# Nanobody substitutions against a DUF6566 domain-containing protein

Target, a DUF6566 domain-containing protein from Pseudomonadota: MASSLQVGKYLISPIIRTLGPDRWSAAVSIRSGRGSMTHDRVMRLQPVFGNRDDAARHATEHGLAWIDAAGAAPMPSLATP

Starting nanobody binder, numbered sequentially along its chain: QVQLQESGGGLVQPGGSLRLSCTASESISNFHIMGWYRQISGKERELVARILILLGITDYSDSVKGRFTITRDNTKNTVYLQMNSLKRGDTAVYYCNAVVYPNLVRNSIWGQGTQVTVSS

The two are predicted to dock like this:
């Protein structure tokens, strides 16, 4: 079971499924809010991955990229755009 | 060390078109975001267009929506910016940018820029 990552008010959760031998799909869930006021956004990554750990890592990283691109939360940064 | 090389800039008349290319020294599937920024003389660098590489989600500044299109070709490690219906206000240095998150920390990589001049 892939680990979730908390980034500010957002919870990033990989959703990883097998498609057969050495074939894995990835999606990422980004949840915000509390209780009955939660929002959940699920986005599928386009590639099929060769192993589960890569699928989970890319899902987490792209969830982080989505939050950064949306400008929805402060992010640690080493460089300016 | 990853490098980004822009090309395709130049002089064009208002209403004209240009296509910018940004070629990476490694697979663009290794990046999380790629995009184009521009710096209009006397102003700060601003976002033009970006793509979240494995999600396929694109984002455009309001000033270019409907006129500019970002695309990619993974076999060439290249991201393109198709610029149609160019206006004098689009004159700027255009920079390619890539973002990665090593150890979940944001890191940006920039090209050297290519000049686009819209003038009659």
């Amino acid at each position: 079971m892939a680990s979730s990552l908390q980034v500010g008010k957002y919870l990033i959760s990989p959703i990883i499924r097998t498609l057969g031998p050495d074939r894995w799909s990835a999606a990422v869930s980004i949840r915000s809010g509390r209780g009955s006021m939660t929002h959940d956004r699920v986005m599928r990554l386009q590639p099929v991955f060769g192993n589960r750990d890569d699928a989970a890592r890319h899902a987490t990283e792209h969830g982080l990229a989505w939050i950064d691109a949306a400008g929805a939360a402060p992010m640690p940064s080493l460089a300016t755009p | 060390q990853v490098q980004l090389q822009e090309s395709g800039g130049g002089l064009v008349q208002p209403g004209g078109s240009l296509r910018l290319s940004c070629t990476a020294s490694e697979s663009i599937s290794n990046f999380h975001i790629m995009g184009w920024y521009r710096q209009i003389s006397g102003k700060e660098r601003e976002l033009v267009a970006r793509i979240l590489i494995l999600l396929g989600i694109t984002d455009y500044s309001d000033s270019v929506k409907g006129r500019f299109t970002i695309t990619r070709d993974n076999t060439k490690n290249t991201v393109y910016l198709q610029m149609n219906s160019l206006k004098r206000g689009d004159t700027a240095v255009y920079y390619c940018n890539a973002v990665v998150y090593p150890n979940l920390v944001r890191n940006s990589i920039w090209g050297q820029g290519t000049q686009v001049t819209v003038s009659s």

All structures and binding effects here are predictions from computer-modelled interfaces, not measurements.

## Mutant 1: leucine 55 to phenylalanine, tyrosine 101 to phenylalanine, leucine 104 to valine

Is predicted binding impaired by these binder substitutions?

Result: Not at all; it is enhanced, and all three are carried forward.

In CDR2, Phe55 keeps the target's Met43 and His62 but loses Leu45. In CDR3, Phe101 gives up a hydrogen bond to the target's Asp68 and gains contact with Glu61, while the shorter Val104 keeps Leu64 but loses Leu5. The binder also repositions, so no single substitution can be credited.

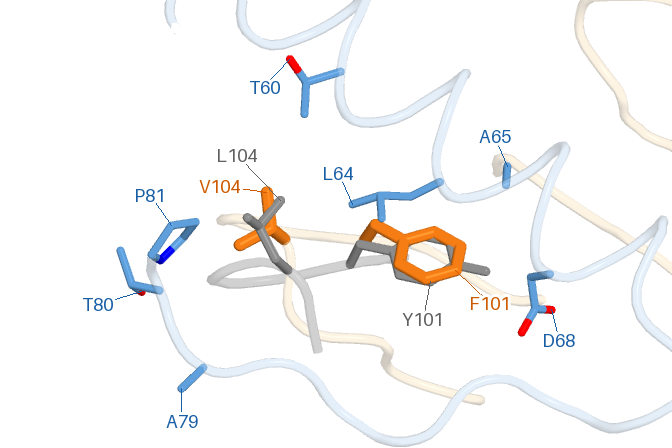
Tyrosine 101 to phenylalanine and leucine 104 to valine near target Leu64, Ala65 and Asp68, with old side chains gray, new ones orange and target residues blue. Dashes in these pictures mark polar contacts in a single prediction; the text follows the consensus of the predictions, so the two can differ.

## Mutant 2: isoleucine 33 to histidine, leucine 54 to valine, valine 104 to leucine

Identify the impact of these substitutions on predicted binding strength.

Result: It falls sharply below that of the best design so far.

No reliable binding arrangement emerges. Previously, Ile33 in CDR1 rests against the target's Ala65 and Asp68, Leu54 against Leu45 and His62, and Val104 against Leu64. Polar histidine may fit poorly beside alanine, but its effect is not isolated.

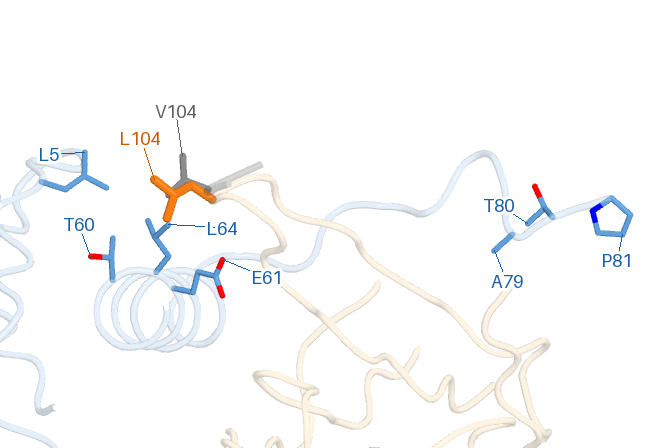
Valine 104 to leucine near target Thr60, Glu61 and Leu64.

## Mutant 3: arginine 50 to lysine, leucine 52 to glycine, phenylalanine 101 to arginine

Could these substitutions boost affinity for the target?

Result: No, they are predicted to reduce it greatly.

The mutant cannot be placed with confidence. It replaces Arg50, which hydrogen-bonds to the backbone of the target's Ala69, removes the Leu52 side chain covering Ala65 and Trp66, and puts a charge where Phe101 meets Leu64 and Ala65. Lost hydrophobic packing is a plausible cause.

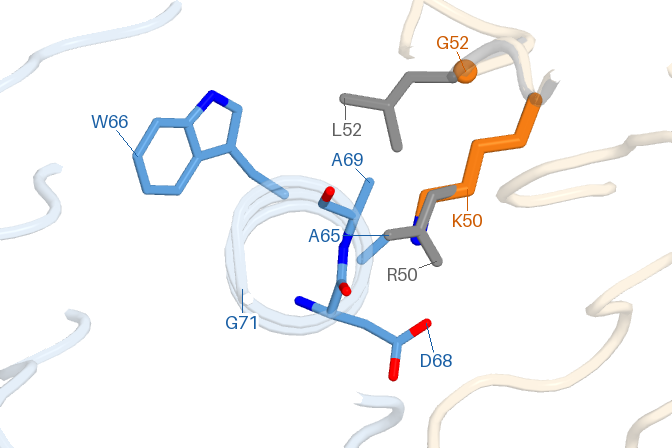
Arginine 50 to lysine and leucine 52 to glycine, overlaid on the earlier pose near target Ala65, Trp66 and Ala69.

## Mutant 4: proline 102 to valine

Assess whether this substitution damages predicted binding.

Result: It doesn't; binding improves, and Val102 is kept.

Both residues only graze the target's Glu61. However, the binder resettles: Phe55 reaches the target's Leu45, and the Asn103 backbone hydrogen-bonds to Glu61. Removing proline's ring may let CDR3 adopt a better-fitting shape.

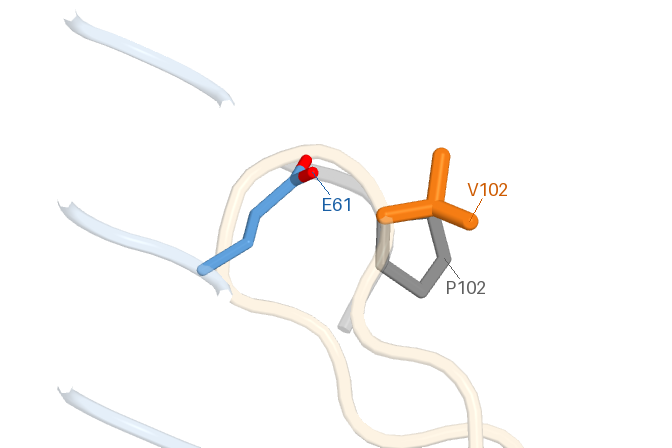
Proline 102 to valine beside target Glu61.

## Mutant 5: arginine 50 to leucine, phenylalanine 101 to methionine, arginine 106 to histidine

Is predicted binding impaired by these substitutions?

Result: Yes, severely, compared with the best design so far.

No dependable complex is found. Leucine's side chain cannot replace Arg50's hydrogen bond to the target's Ala69, methionine lacks Phe101's flat ring, and mostly neutral histidine is unlikely to preserve Arg106's salt bridge to the target's Asp68. Any of these could matter.

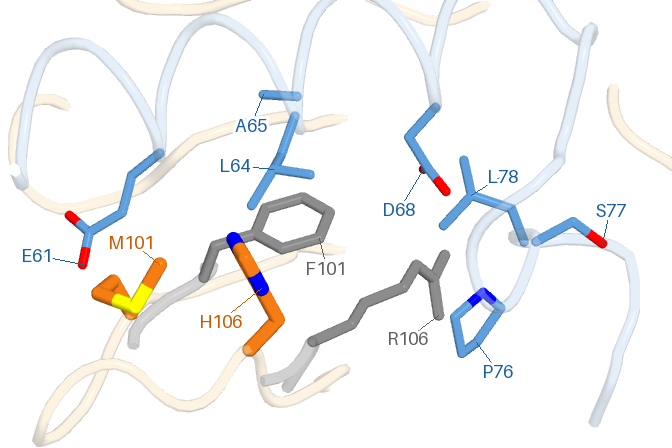
Phenylalanine 101 to methionine and arginine 106 to histidine, overlaid on the earlier pose near target Leu64, Ala65 and Asp68.

## Mutant 6: isoleucine 33 to leucine, arginine 50 to phenylalanine, valine 99 to methionine

Identify the impact of these substitutions on modelled binding strength.

Result: It decreases steeply.

The binder's placement becomes uncertain. Beforehand, Val99 in CDR3 has no consistent target contact, whereas Ile33 and Arg50 meet the target's helix at Ala65, Asp68 and Ala69. Reshaping those side chains may spoil the fit, though the three effects cannot be separated.

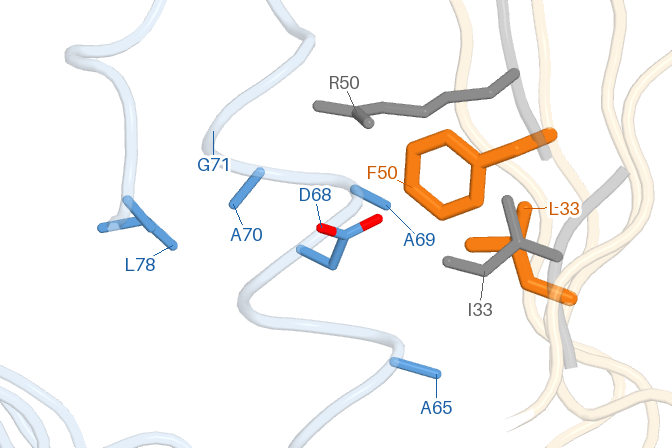
Arginine 50 to phenylalanine and isoleucine 33 to leucine near target Ala65, Asp68 and Ala69.

## Mutant 7: histidine 32 to asparagine

Could this substitution strengthen binding?

Result: No, it is expected to weaken it greatly.

His32 in CDR1 lies against the target's Glu61, His62 and Ala65; with asparagine, no convincing complex forms. Both residues can hydrogen-bond, so the ring's size and shape probably matter.

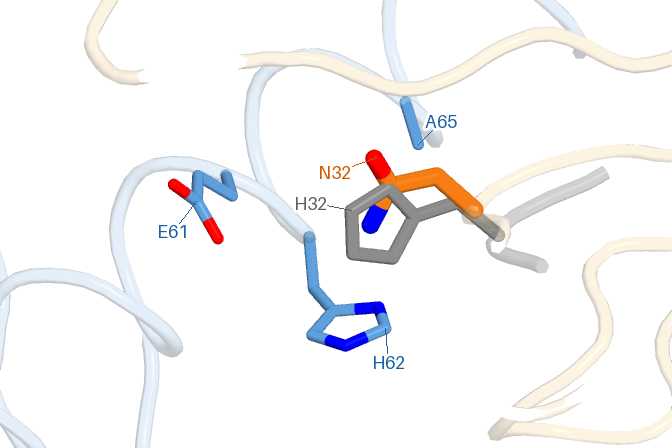
Histidine 32 to asparagine near target Glu61, His62 and Ala65.

## Mutant 8: arginine 50 to threonine

Assess whether this substitution damages predicted binding.

Result: It doesn't; binding is about level, and the best design so far keeps Arg50.

Like arginine, threonine touches the target's Ala69 and hydrogen-bonds to its backbone. The binder's Ile33 also reaches Ala69. A positive charge at position 50 seems dispensable here.

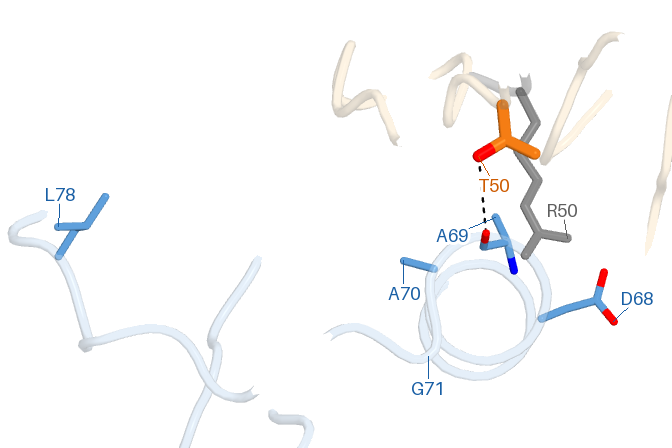
Arginine 50 to threonine near target Asp68 and Ala69.

## Mutant 9: isoleucine 57 to valine, valine 99 to proline, asparagine 103 to glutamate

Is predicted binding impaired by these substitutions?

Result: Yes, heavily.

The modelling yields no trustworthy arrangement. Before the change, Ile57 in CDR2 only brushes the target's Met43 and Trp66, and Asn103 bonds through its backbone to Glu61. Glu103 might repel that acidic residue, or Pro99 might distort CDR3.

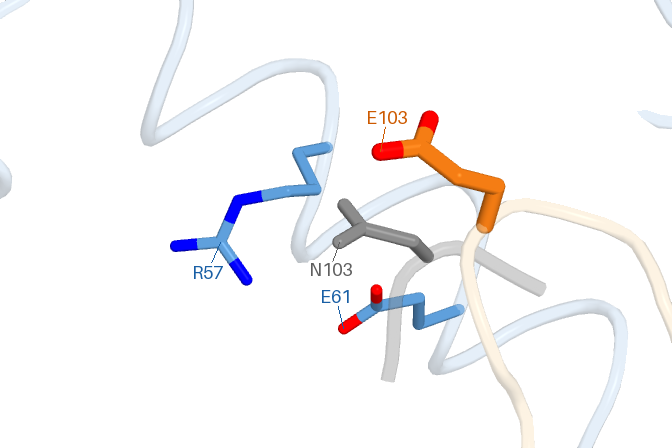
Asparagine 103 to glutamate near target Arg57 and Glu61.

## Mutant 10: phenylalanine 55 to leucine

Identify the impact of this substitution on computed binding strength.

Result: It drops markedly.

Leucine still touches the target's Met43, Leu45 and His62, and the binder's Leu54 gains His58. Yet His32, Leu52 and Phe101 lose the target's Ala65, Ala69 and Glu61, respectively. The larger ring may seat the whole binder better against the helix.

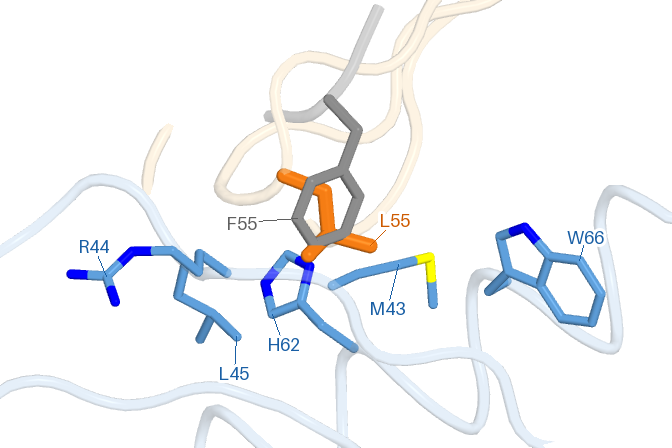
Phenylalanine 55 to leucine near target Met43, Leu45 and His62.

## Mutant 11: leucine 54 to aspartate

Could this substitution boost affinity?

Result: No, predicted affinity falls.

Aspartate keeps contact with the target's His62 and adds a hydrogen bond to it. The binder moves, however, and both position 54 and Phe55 lose the target's Leu45. A charge beside this hydrophobic patch may cost more than the new bond provides.

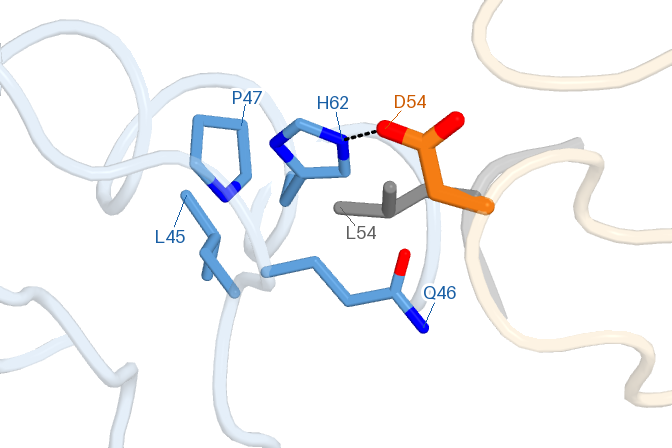
Leucine 54 to aspartate near target Leu45 and His62.

## Mutant 12: phenylalanine 101 to glutamine

Assess whether this substitution damages predicted binding.

Result: It does; binding suffers greatly.

Phe101 spans the target's Glu61, Leu64, Ala65 and Asp68, while the glutamine mutant has no reliable placement. This helix face appears to need a broad ring, consistent with the earlier mutants carrying arginine or methionine here.

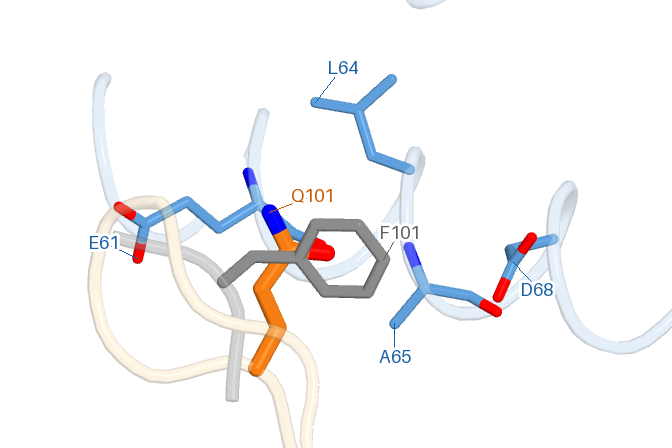
Phenylalanine 101 to glutamine near target Glu61, Leu64, Ala65 and Asp68.

## Mutant 13: aspartate 59 to isoleucine

Is predicted binding impaired by this substitution?

Result: No, it is enhanced, and Ile59 joins the best design so far.

Asp59 in CDR2 hardly reaches the target's Ala69. Isoleucine covers both Ala69 and Ala70, and the binder's Ile33 gains Ala69 too. These exposed methyl groups probably suit a hydrocarbon partner better than a carboxylate.

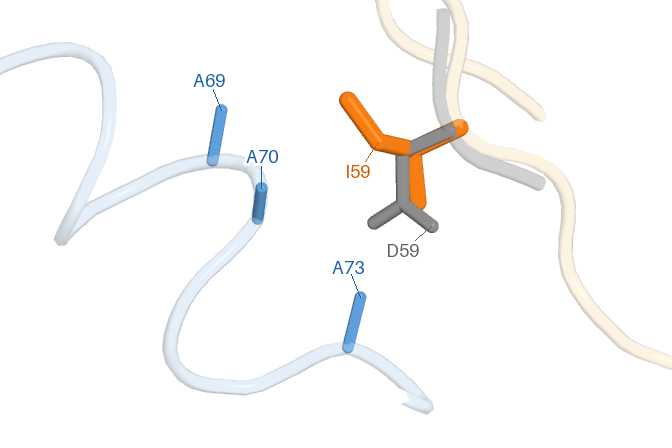
Aspartate 59 to isoleucine near target Ala69, Ala70 and Ala73.

## Mutant 14: leucine 54 to serine, phenylalanine 101 to tyrosine, valine 104 to leucine

Identify the impact of these substitutions on predicted binding strength.

Result: It increases, and all three are carried forward.

Small, uncharged Ser54 gives up the target's Leu45 and only skims His62. Tyr101 keeps the ring's contacts and hydrogen-bonds to the target's Asp68. Leu104 extends beyond Leu64 to Thr60 and Glu61, with a backbone hydrogen bond to Glu61. The CDR3 gains may offset the lost packing, but no substitution is isolated.

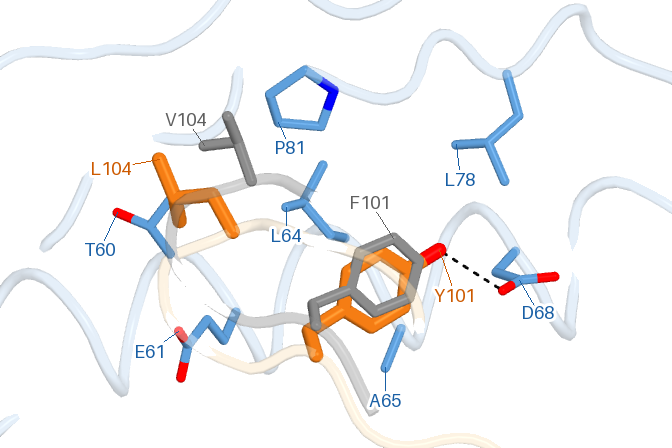
Phenylalanine 101 to tyrosine and valine 104 to leucine near target Thr60, Glu61, Leu64 and Asp68.

## Mutant 15: asparagine 103 to isoleucine

Could this substitution strengthen binding?

Result: No, predicted binding stays about level, and Asn103 remains.

Both residues hydrogen-bond to the target's Glu61 through their backbone, which probably explains why this side-chain swap matters little.

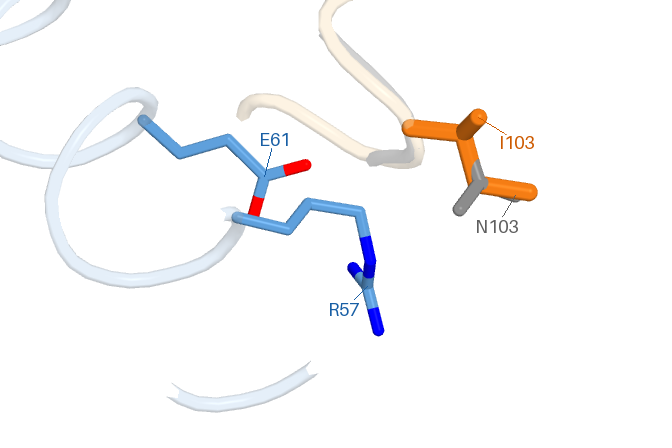
Asparagine 103 to isoleucine near target Arg57 and Glu61.

## Mutant 16: arginine 50 to lysine, phenylalanine 55 to leucine, tyrosine 101 to phenylalanine

Assess whether these substitutions damage predicted binding.

Result: They do; it falls far below that of the best design so far.

Arg50 by now forms a salt bridge with the target's Asp68; lysine loses it, despite hydrogen-bonding to the Asp68 and Ala69 backbone. Leu55 loses the target's His62, and Phe101 cannot hydrogen-bond to Asp68. Leu55 is a likely contributor, since it is unfavorable on its own in mutant 10.

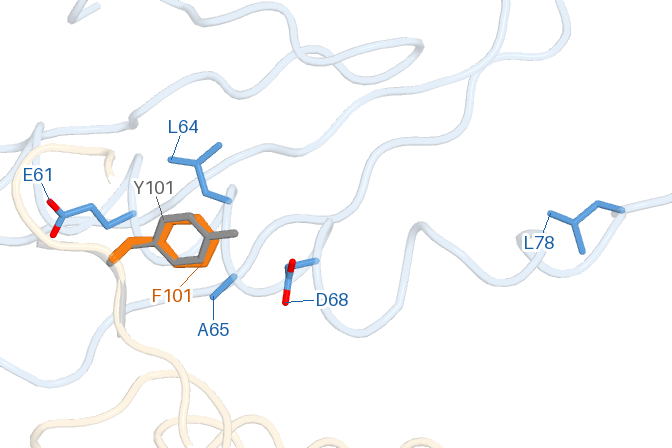
Tyrosine 101 to phenylalanine near target Leu64, Ala65 and Asp68.

## The final design

Mutant 14 is the best overall and is predicted to bind far better than the start, with a confidently modelled interface. It differs from the start at Ser54, Phe55, Ile59 and Val102.

Final sequence: QVQLQESGGGLVQPGGSLRLSCTASESISNFHIMGWYRQISGKERELVARILISFGITIYSDSVKGRFTITRDNTKNTVYLQMNSLKRGDTAVYYCNAVVYVNLVRNSIWGQGTQVTVSS

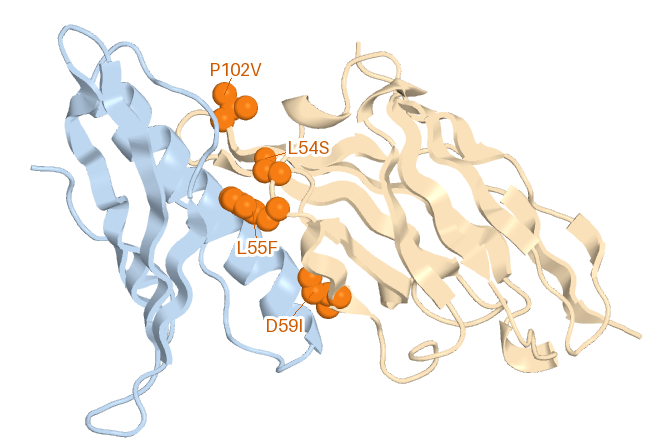
The final complex, with the target pale blue, the binder pale orange and side chains that differ from the start as orange spheres.

## What this target wants from a binder

The predictions favor covering the target's helix from Thr60 to Ala70 with rings and hydrophobic side chains. The binder's His32 meets Glu61, His62 and Ala65, Phe55 meets Met43 and His62, and an aromatic residue at 101 spans Glu61 to Asp68. Aliphatic Ile33, Leu52 and Ile59 cover the alanine-rich stretch, while Leu104 lies against Thr60, Glu61 and Leu64.

Polar contacts center on two acidic target residues. Asp68 pairs with the binder's Arg50, Arg106 and Tyr101 hydroxyl, although threonine can serve at 50 in an earlier design. Glu61 bonds to the CDR3 backbone at 103 and 104, and valine is favored over proline at neighboring 102.

The predictions argue most clearly against removing the rings at binder positions 32, 55 and 101, and against aspartate at 54 or 59.